Antibody Fv variants against Staphylococcus aureus ribosomal protein bS6

A tyrosine on a loop of the target, surrounded by side chains from both antibody chains, was the most distinctive residue of this site. The target was small ribosomal subunit protein bS6 from Staphylococcus aureus. All structures and binding effects described here were computed, not measured.

Target sequence: MRTYEVMYIVRPNIEEDAKKALVERFNGILATEGAEVLEAKDWGKRRLAYEINDFKDGFYNIVRVKSDNNKATDEFQRLAKISDDIIRYMVIREDEDK

Starting Fv: VH: QVQLQESGPGLVKPSETLSLTCTVSGFSVSDYDLHWVRQAPGKGLEWLGVITTSGKTYYNTPFTSRLTISVDTSKNQFSLKLSSVTAADTAVYYCARDVSPSLRHWGQGTLVTVSS VL: EIVLTQSPDFQSVTPKEKVTITCRASQSVGAFLHWYQQKPDQSPKLLIKHDTWLNSGIPSRFSGSGSGTDFTLTINSLEAEDAATYYCQQHADVPLTFGQGTKLEIK

The two are predicted to dock like this:
């Protein structure tokens, strides 16, 4: 059983209802294939230290996920990569320093 | 497994160029923002700069004319060059991986001494 | 440039005591303030990110609080292995900056 940290940044000029739906959808992906969302936080709109895709702000979302496989996090990454609304995403495994 | 390891000469002469390489495993250098941080003996941590996933670089103000950070994706490495070094550049140099937005993964550090 | 000023620079502490370390930013960093622990001859270790989020594997006796310009790292019931130097770091604006460090020693 592994713990993953998933972070993603949503473009700042998204409409509020569209952002809400996108966050619900992507957090929902992380609760599939036997994975369990332990914690999800909407850190809100934050100024970026440097630009990402020419944006100086973004909506930060961070999700802690427990799973014994990579299926949910792999699907998350696949869909985030092709989304026009997610400007950055990262998936890391937290449950060991290795 | 995520690992970063600094390598390069431990001794550099004044006025020459300090050149270090960070070799990484468990991830691609193209997927994360990658930082260099140094620590002079007995002193605090000093951020040197970052290279972003797009290849754009940002350097700490005192280093803008002397510092180059670059990526070699074919070797899965990123590097630091600091020109015109003096004894004040003696430090342990760390490479680090930015994970949104914190420096979660660090190399072991390598001491570089600038001496005649 | 955002300057981070830690207090105190040095503290001699007794095990099981509560220890607080402060970090003041010269301008708002929002919640983009992180805490690192560094033991002698080791790399810095991320303790807390985004002000309050405890990094995986870090004991629950560590906590962070504050916002904007004033931040606190707290160690509830200090352990001997917590003797180290602690740094705050902001990731809100380039250049990224660290506080000057706070060294904790065991009495």
């Amino acid at each position: 059983m592994r713990t993953y940290e998933v972070m993603y940044i949503v473009r700042p000029n998204i409409e509020e209802d569209a952002k809400k739906a996108l966050v619900e959808r992507f957090n929902g992906i992380l609760a599939t294939e036997g994975a369990e969302v332990l914690e999800a936080k909407d850190w809100g709109k934050r100024r970026l230290a440097y630009e990402i895709n020419d944006f100086k702000d973004g909506f930060y979302n961070i999700v802690r996920v427990k799973s014994d496989n990579n299926k949910a996090t792999d699907e998350f990454q696949r869909l985030a990569k092709i989304s026009d609304d997610i400007i950055r995403y990262m998936v890391i495994r937290e449950d060991e320093d290795k | 497994q995520v690992q970063l390891q600094e390598s390069g000469p431990g001794l550099v002469k004044p006025s020459e160029t300090l050149s270090l390489t960070c070799t990484v495993s468990g991830f691609s250098v193209s997927d994360y923002d990658l930082h260099w941080v140094r620590q002079a003996p007995g002193k605090g941590l000093e951020w040197l700069g970052v290279i972003t996933t797009s290849g754009k670089t940002y350097y700490n103000t005192p280093f803008t004319s002397r510092l180059t950070i670059s990526v070699d994706t074919s070797k899965n490495q990123f590097s630091l060059k600091l020109s015109s070094v003096t004894a004040a550049d003696t430090a342990v140099y760390y490479c680090a991986r930015d994970v949104s937005p914190s420096l979660r993964h660090w190399g072991q550090g390598t001491l570089v001494t600038v001496s005649s | 440039e955002i300057v981070l000023t830690q207090s105190p620079d040095f503290q001699s502490v007794t095990p099981k005591e509560k220890v607080t370390i402060t970090c003041r930013a010269s301008q708002s960093v929002g919640a983009f303030l992180h805490w690192y622990q560094q033991k002698p001859d080791q790399s810095p270790k991320l303790l807390i990110k985004h002000d309050t989020w405890l990094n995986s594997g870090i004991p629950s006796r560590f906590s962070g609080s504050g916002s904007g310009t004033d931040f606190t790292l707290t160690i509830n019931s200090l352990e001997a292995e917590d003797a180290a130097t602690y740094y705050c770091q902001q990731h809100a604006d380039v250049p990224l900056t660290f506080g000057q460090g706070t060294k904790l020693e065991i009495k």

Numbering is sequential along each chain and follows no antibody scheme. Antibody residues are marked heavy or light, and unmarked residues belong to the target.

At the start, the loop tyrosine, Tyr50, was hydrogen-bonded to heavy Asp33, which also paired with Arg88. The light chain covered the strands around Trp43, and the heavy chain lay over Met90 and Ile92. Each variant was made from, and compared with, the best design so far, called the reference.

Light Leu54Asp/Ala92Gln gave a predicted gain and became the reference. In CDR-L3, the alanine had only grazed the target, whereas the longer glutamine lay against Arg47 and hydrogen-bonded to its backbone. Light position 54 kept its backbone hydrogen bond to Arg64. The glutamine's reach was a plausible cause, although neither change was tested alone.

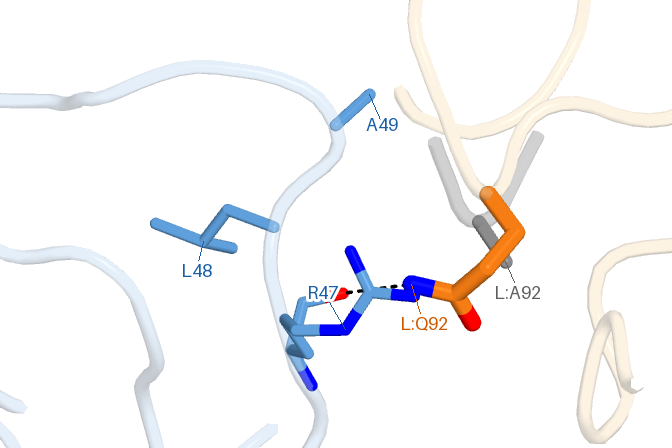
Light Ala92Gln, with the old side chain in gray, the new one in orange, and target Arg47, Leu48 and Ala49 in blue. The close-ups each come from a single predicted structure, whose polar contacts are dashed; some don't hold up in repeat predictions, and the text doesn't count them.

Light Phe32Ala/Asp51Gly left predicted binding about the same and was not kept. Removing the ring gave up packing against Trp43, Arg46 and Tyr60, and the glycine lost the aspartate's contact with Trp43. New contacts, including heavy Pro101 against Arg46, may have compensated.

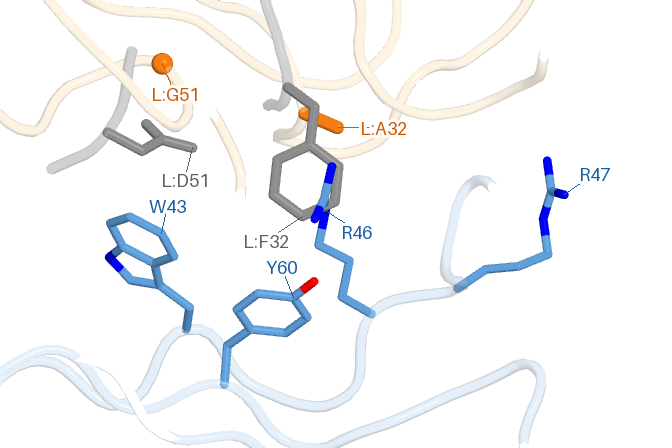
Light Phe32Ala/Asp51Gly with target Trp43, Arg46, Arg47 and Tyr60.

With light Thr52Ser/Val94Gly, the modelled interface deteriorated. The serine hydrogen-bonded to Lys41, which the threonine had scarcely reached. The glycine exchanged valine's packing against Tyr50 for a backbone hydrogen bond with Ala49. The added polar bonds may not have repaid the lost packing.

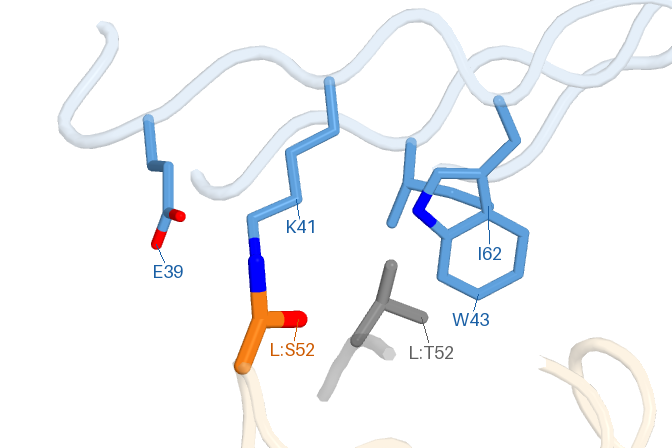
Light Thr52Ser with target Glu39, Lys41, Trp43 and Ile62.

Heavy Pro101Arg with light Asp51Gly produced a large predicted loss. The proline had made no steady contact, while the arginine lay along Leu48, Ala49 and Tyr60 and bonded to Tyr60 and the Arg47 backbone. Light Gln92 lost its hold on Arg47, suggesting that the arginine displaced it, and the glycine again gave up Trp43.

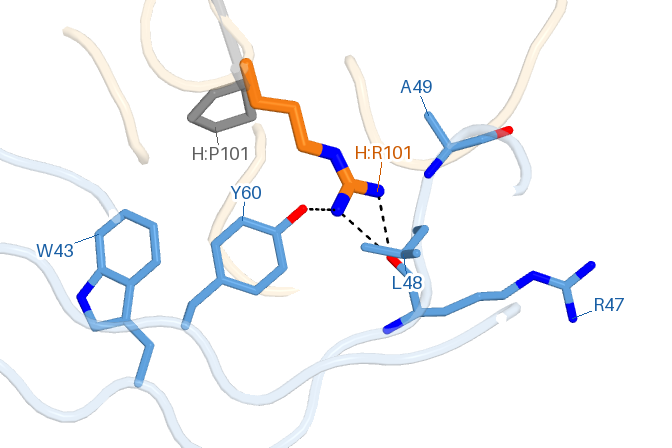
Heavy Pro101Arg with target Arg47, Leu48, Ala49 and Tyr60.

Predicted binding was weaker for light Asp51Glu/Gln92Ile. The glutamate traded packing against Trp43 for a backbone hydrogen bond to it and a salt bridge with Arg46. The isoleucine stayed against Arg47 and bonded through its own backbone, but lacked glutamine's side-chain amide. That may have mattered, as may the loss of heavy Arg97's salt bridge with Glu96.

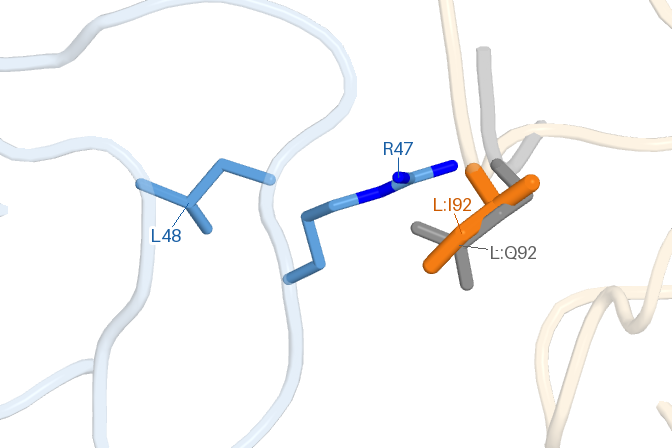
Light Gln92Ile with target Arg47 and Leu48.

Heavy Pro101Glu alone brought a predicted loss. Unlike the proline, the glutamate touched Tyr60 and hydrogen-bonded to it. However, heavy Val2 lost a backbone bond with Glu96 and light Gln92 no longer rested against Arg47, so the local gain apparently came at a cost elsewhere.

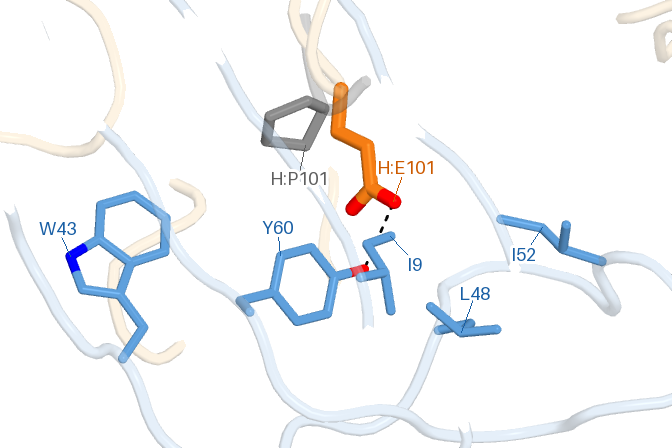
Heavy Pro101Glu with target Trp43, Leu48 and Tyr60.

Heavy Thr52Ile/Ser100Met improved the modelled interface, and both changes were carried forward. The isoleucine met Tyr50 as the threonine had, with a more hydrophobic surface. In CDR-H3, serine's hydrogen bond to Arg88 gave way to methionine packing against target Ile52, Arg88 and Met90. Burying more nonpolar surface probably helped, though the credit could not be divided.

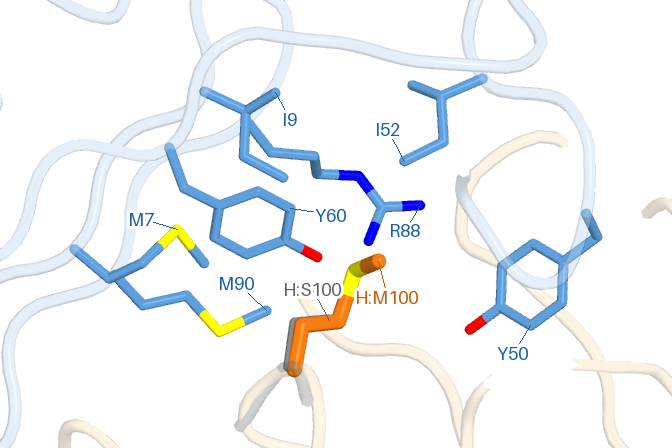
Heavy Ser100Met with target Tyr50, Ile52, Arg88 and Met90.

Light Val94Gly, now alone, weakened predicted binding. Contact with Tyr50 was again replaced by a backbone bond with Ala49, while light Gln92 and light Asp93 lost their polar links to Arg47. A flexible glycine may have loosened this stretch of CDR-L3.

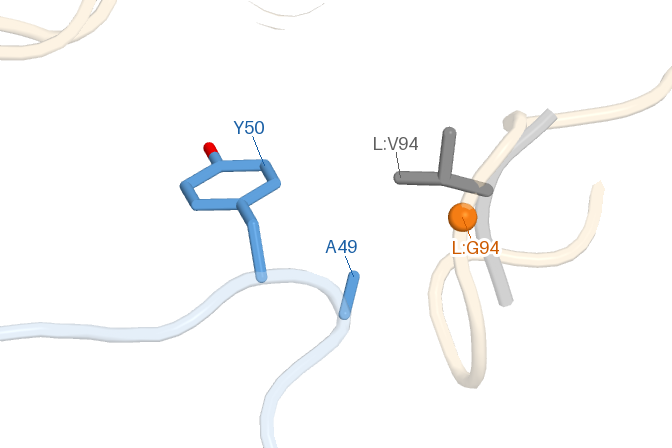
Light Val94Gly with target Ala49 and Tyr50.

Heavy Asp98Trp with light Thr52Ile made predicted binding much weaker. The tryptophan pressed against Met90, which the aspartate had only brushed, and the isoleucine retained threonine's contact with Trp43. Heavy Met100 came away from target Ile52 and Arg88, and heavy Asp33 lost its packing with Tyr50, as if the bulky ring had crowded its neighbours.

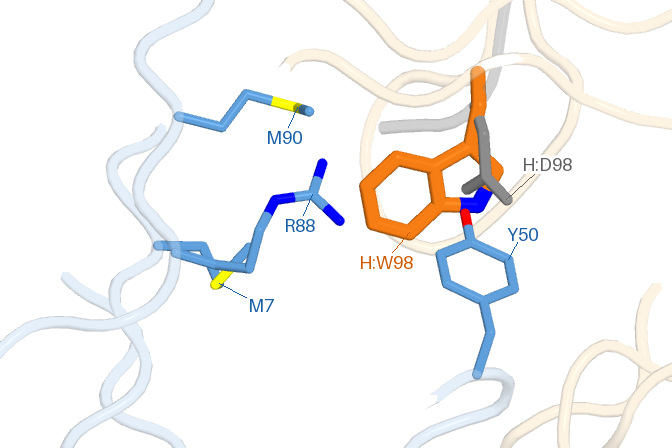
Heavy Asp98Trp with target Met7, Tyr50, Arg88 and Met90.

Light Asp93Ser made little predicted difference, and the reference stood. The salt bridge with Arg47 disappeared, leaving a serine that just skimmed Ala49. That charge pair appeared dispensable, perhaps because exposed ion pairs compete with water.

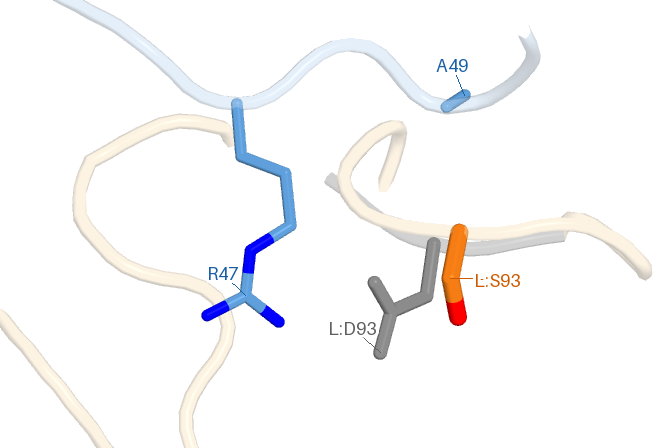
Light Asp93Ser with target Arg47 and Ala49.

Heavy Val99Tyr with light Thr52Leu was also neutral in the model and was set aside. The tyrosine kept valine's contact with Ile92 and added Met7, Met90 and a bond to the Glu5 backbone. The leucine stayed on Trp43 and reached Arg46. Heavy Met100 shifted from Arg88 and Met90 to Leu48 and Tyr50, possibly cancelling these additions.

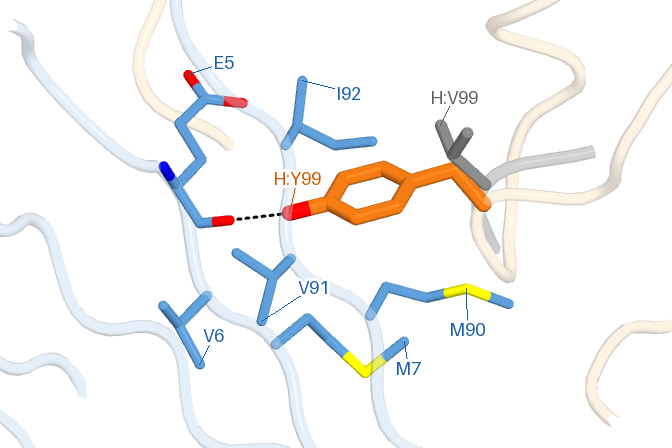
Heavy Val99Tyr with target Glu5, Met7, Met90 and Ile92.

Light Thr52Tyr/Val94Ile led to a predicted loss. The tyrosine bonded to Glu39 and Lys41 in place of threonine's contact with Trp43, while the isoleucine met Tyr50 as valine had. Heavy Met100 lost target Ile52 and Arg88, suggesting that the disturbance spread across the interface.

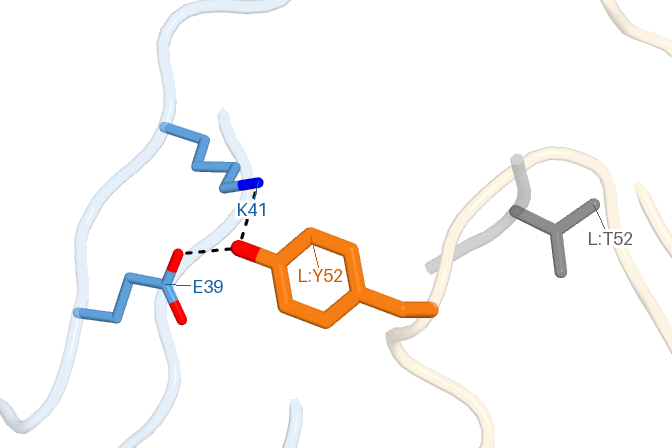
Light Thr52Tyr with target Glu39 and Lys41, the old binder laid onto the new pose.

For heavy Asp33Glu with light Asp93Asn, the modelled interface deteriorated. The longer glutamate kept the Arg88 salt bridge but lost the hydrogen bond to Tyr50, which bonded to heavy His35 instead. The asparagine reduced the Arg47 salt bridge to a hydrogen bond. Since serine had been tolerated there, the heavy change was the likelier cause, though it was not isolated.

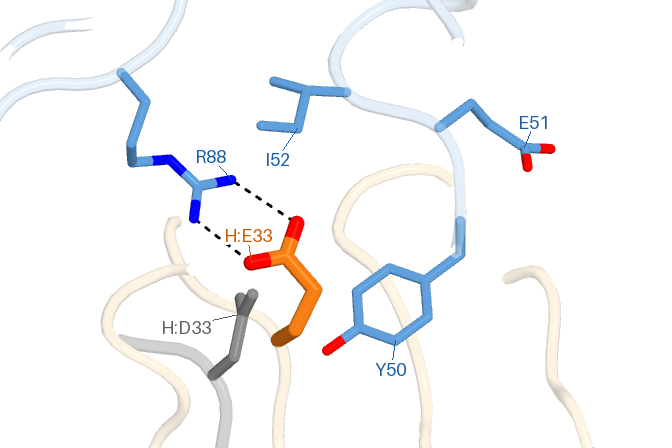
Heavy Asp33Glu with target Tyr50, Glu51, Ile52 and Arg88.

Heavy Asp33Phe with light Trp53Met weakened predicted binding. The phenylalanine touched Tyr50 and Arg88 but could supply neither the hydrogen bond nor the salt bridge, and heavy Asp98 took over the pairing with Arg88. The methionine kept Glu5 and Ile62, lost Val6 and Met7, and gained Arg64. Either change could have been responsible.

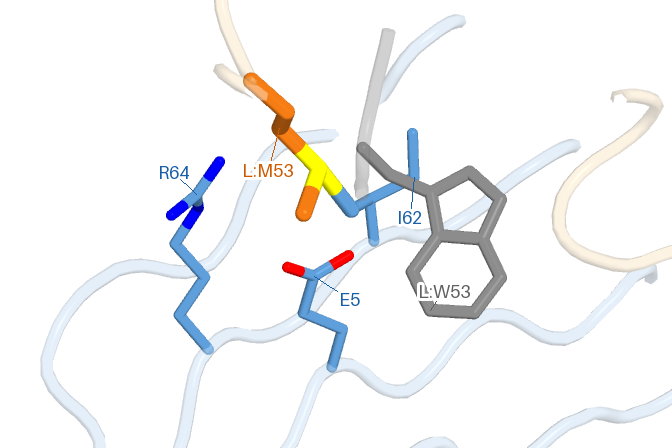
Light Trp53Met with target Glu5, Ile62 and Arg64, the old binder laid onto the new pose.

Light Asp54Asn gave a slight predicted gain and became the reference. The aspartate had lain at the edge of Glu5, and the asparagine made no lasting contact. Removing a negative charge near that glutamate may have eased repulsion. Elsewhere, light His50 settled against Trp43 and light His91 against Tyr50.

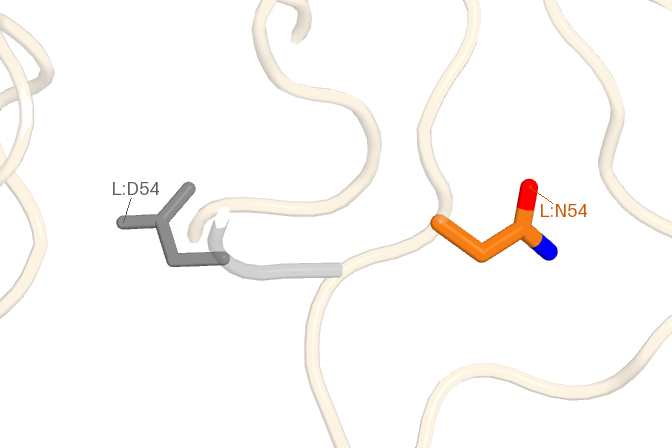
Light Asp54Asn, the old binder laid onto the new pose, with no target residue near enough to draw.

Heavy His105Ile with light Phe32Met left predicted binding essentially unchanged and was not adopted. The isoleucine rested against Asp97, where the histidine had hydrogen-bonded. The methionine kept the ring's contacts with Arg46 and Tyr60 but not Trp43. Heavy Arg104 exchanged its salt bridges for a bond to the Glu94 backbone, suggesting an adaptable region.

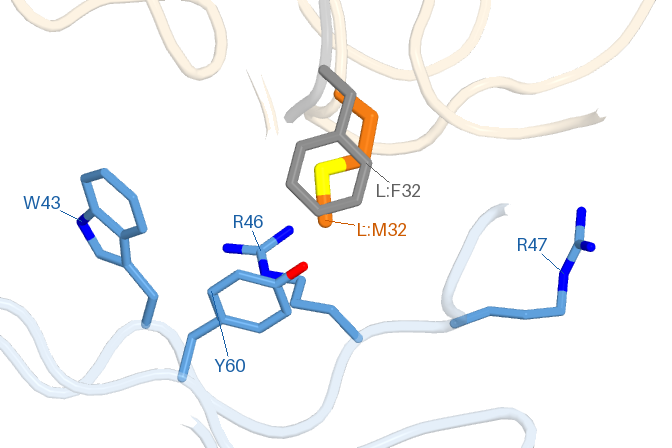
Light Phe32Met with target Trp43, Arg46, Arg47 and Tyr60.

Heavy Pro101Glu, repeated on the newer reference, had no clear predicted effect and was not kept. The glutamate again bonded to Tyr60, which the proline had hardly touched. Heavy Asp33 lost Tyr50, while heavy Met100 gained Glu5 and Val6. The contacts did not explain why the earlier penalty was absent.

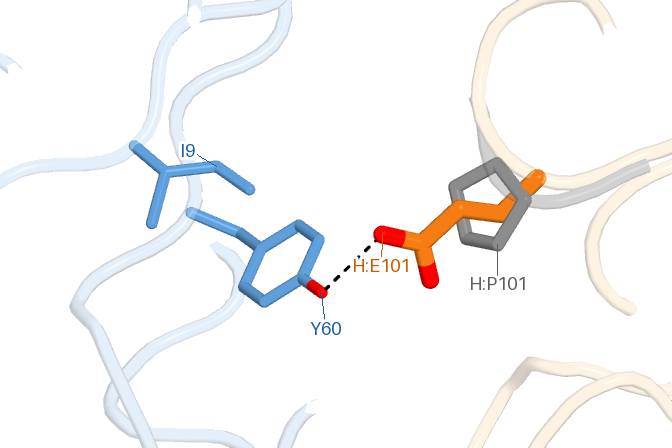
Heavy Pro101Glu with target Ile9 and Tyr60.

With light Lys49His/Gln92Phe, the modelled interface deteriorated sharply. The shorter, mostly neutral histidine lost the framework lysine's salt bridge with Glu5. The phenylalanine still lay against Arg47 but lacked glutamine's bond to its backbone. Losing both polar anchors together could account for the size of the drop.

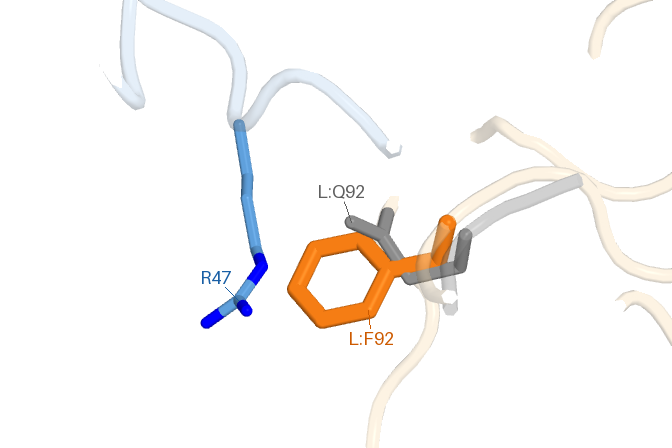
Light Gln92Phe with target Arg47.

Heavy Tyr58Phe with light Ala31Glu resulted in a predicted loss. The ring stayed against Tyr50 without its hydroxyl, and the glutamate formed a salt bridge with Arg46, which the alanine had only grazed. Heavy Arg104, however, lost its pairings with Glu5 and Asp97. Those had been lost before without penalty, so the contacts left the cause unclear.

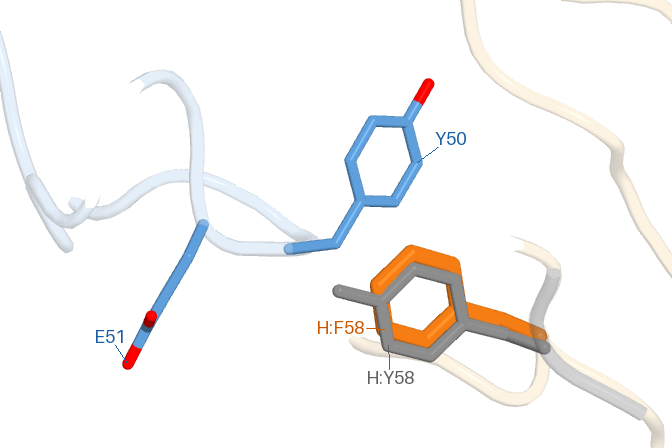
Heavy Tyr58Phe with target Tyr50 and Glu51.

The best design overall carried heavy Thr52Ile/Ser100Met and light Leu54Asn/Ala92Gln. Its predicted binding was far stronger than that of the starting Fv, and its interface was modelled with confidence.

Final Fv: VH: QVQLQESGPGLVKPSETLSLTCTVSGFSVSDYDLHWVRQAPGKGLEWLGVIITSGKTYYNTPFTSRLTISVDTSKNQFSLKLSSVTAADTAVYYCARDVMPSLRHWGQGTLVTVSS VL: EIVLTQSPDFQSVTPKEKVTITCRASQSVGAFLHWYQQKPDQSPKLLIKHDTWNNSGIPSRFSGSGSGTDFTLTINSLEAEDAATYYCQQHQDVPLTFGQGTKLEIK

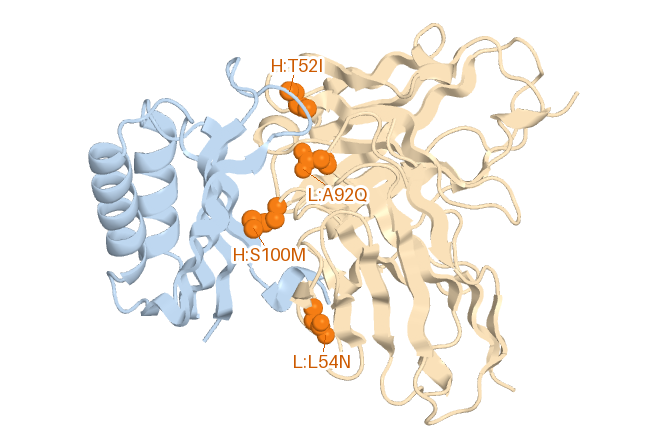
The final complex, with the target in pale blue, the binder in pale orange and the side chains that differ from the start as orange spheres.

Taken together, the predictions favored a binder that enclosed Tyr50 with nonpolar and aromatic side chains, here heavy Ile52, heavy Tyr58 and light His91, and used a short acid, heavy Asp33, to link Tyr50 and Arg88. On the same target loop, they favored glutamine at light 92 to reach the Arg47 backbone, and valine over glycine at light 94. Along the strands, light Lys49 supplied a positive charge for Glu5, light Trp53 covered Lys41 and Ile62, and heavy Tyr32 and heavy Val99 covered the hydrophobic patch at Met90 and Ile92. Methionine at heavy 100 was favored together with heavy Ile52, although its packing was not a steady feature of the final model. A neutral amide was slightly preferred to an acid at light 54, while light 32 and light 93 tolerated substitution.

The predictions disfavored variants with tryptophan at heavy 98, arginine at heavy 101, a hydrophobic residue at light 92 or a replacement for heavy Asp33, though each was tested only alongside another change. New hydrogen bonds and salt bridges often brought no predicted gain when existing contacts were lost in exchange.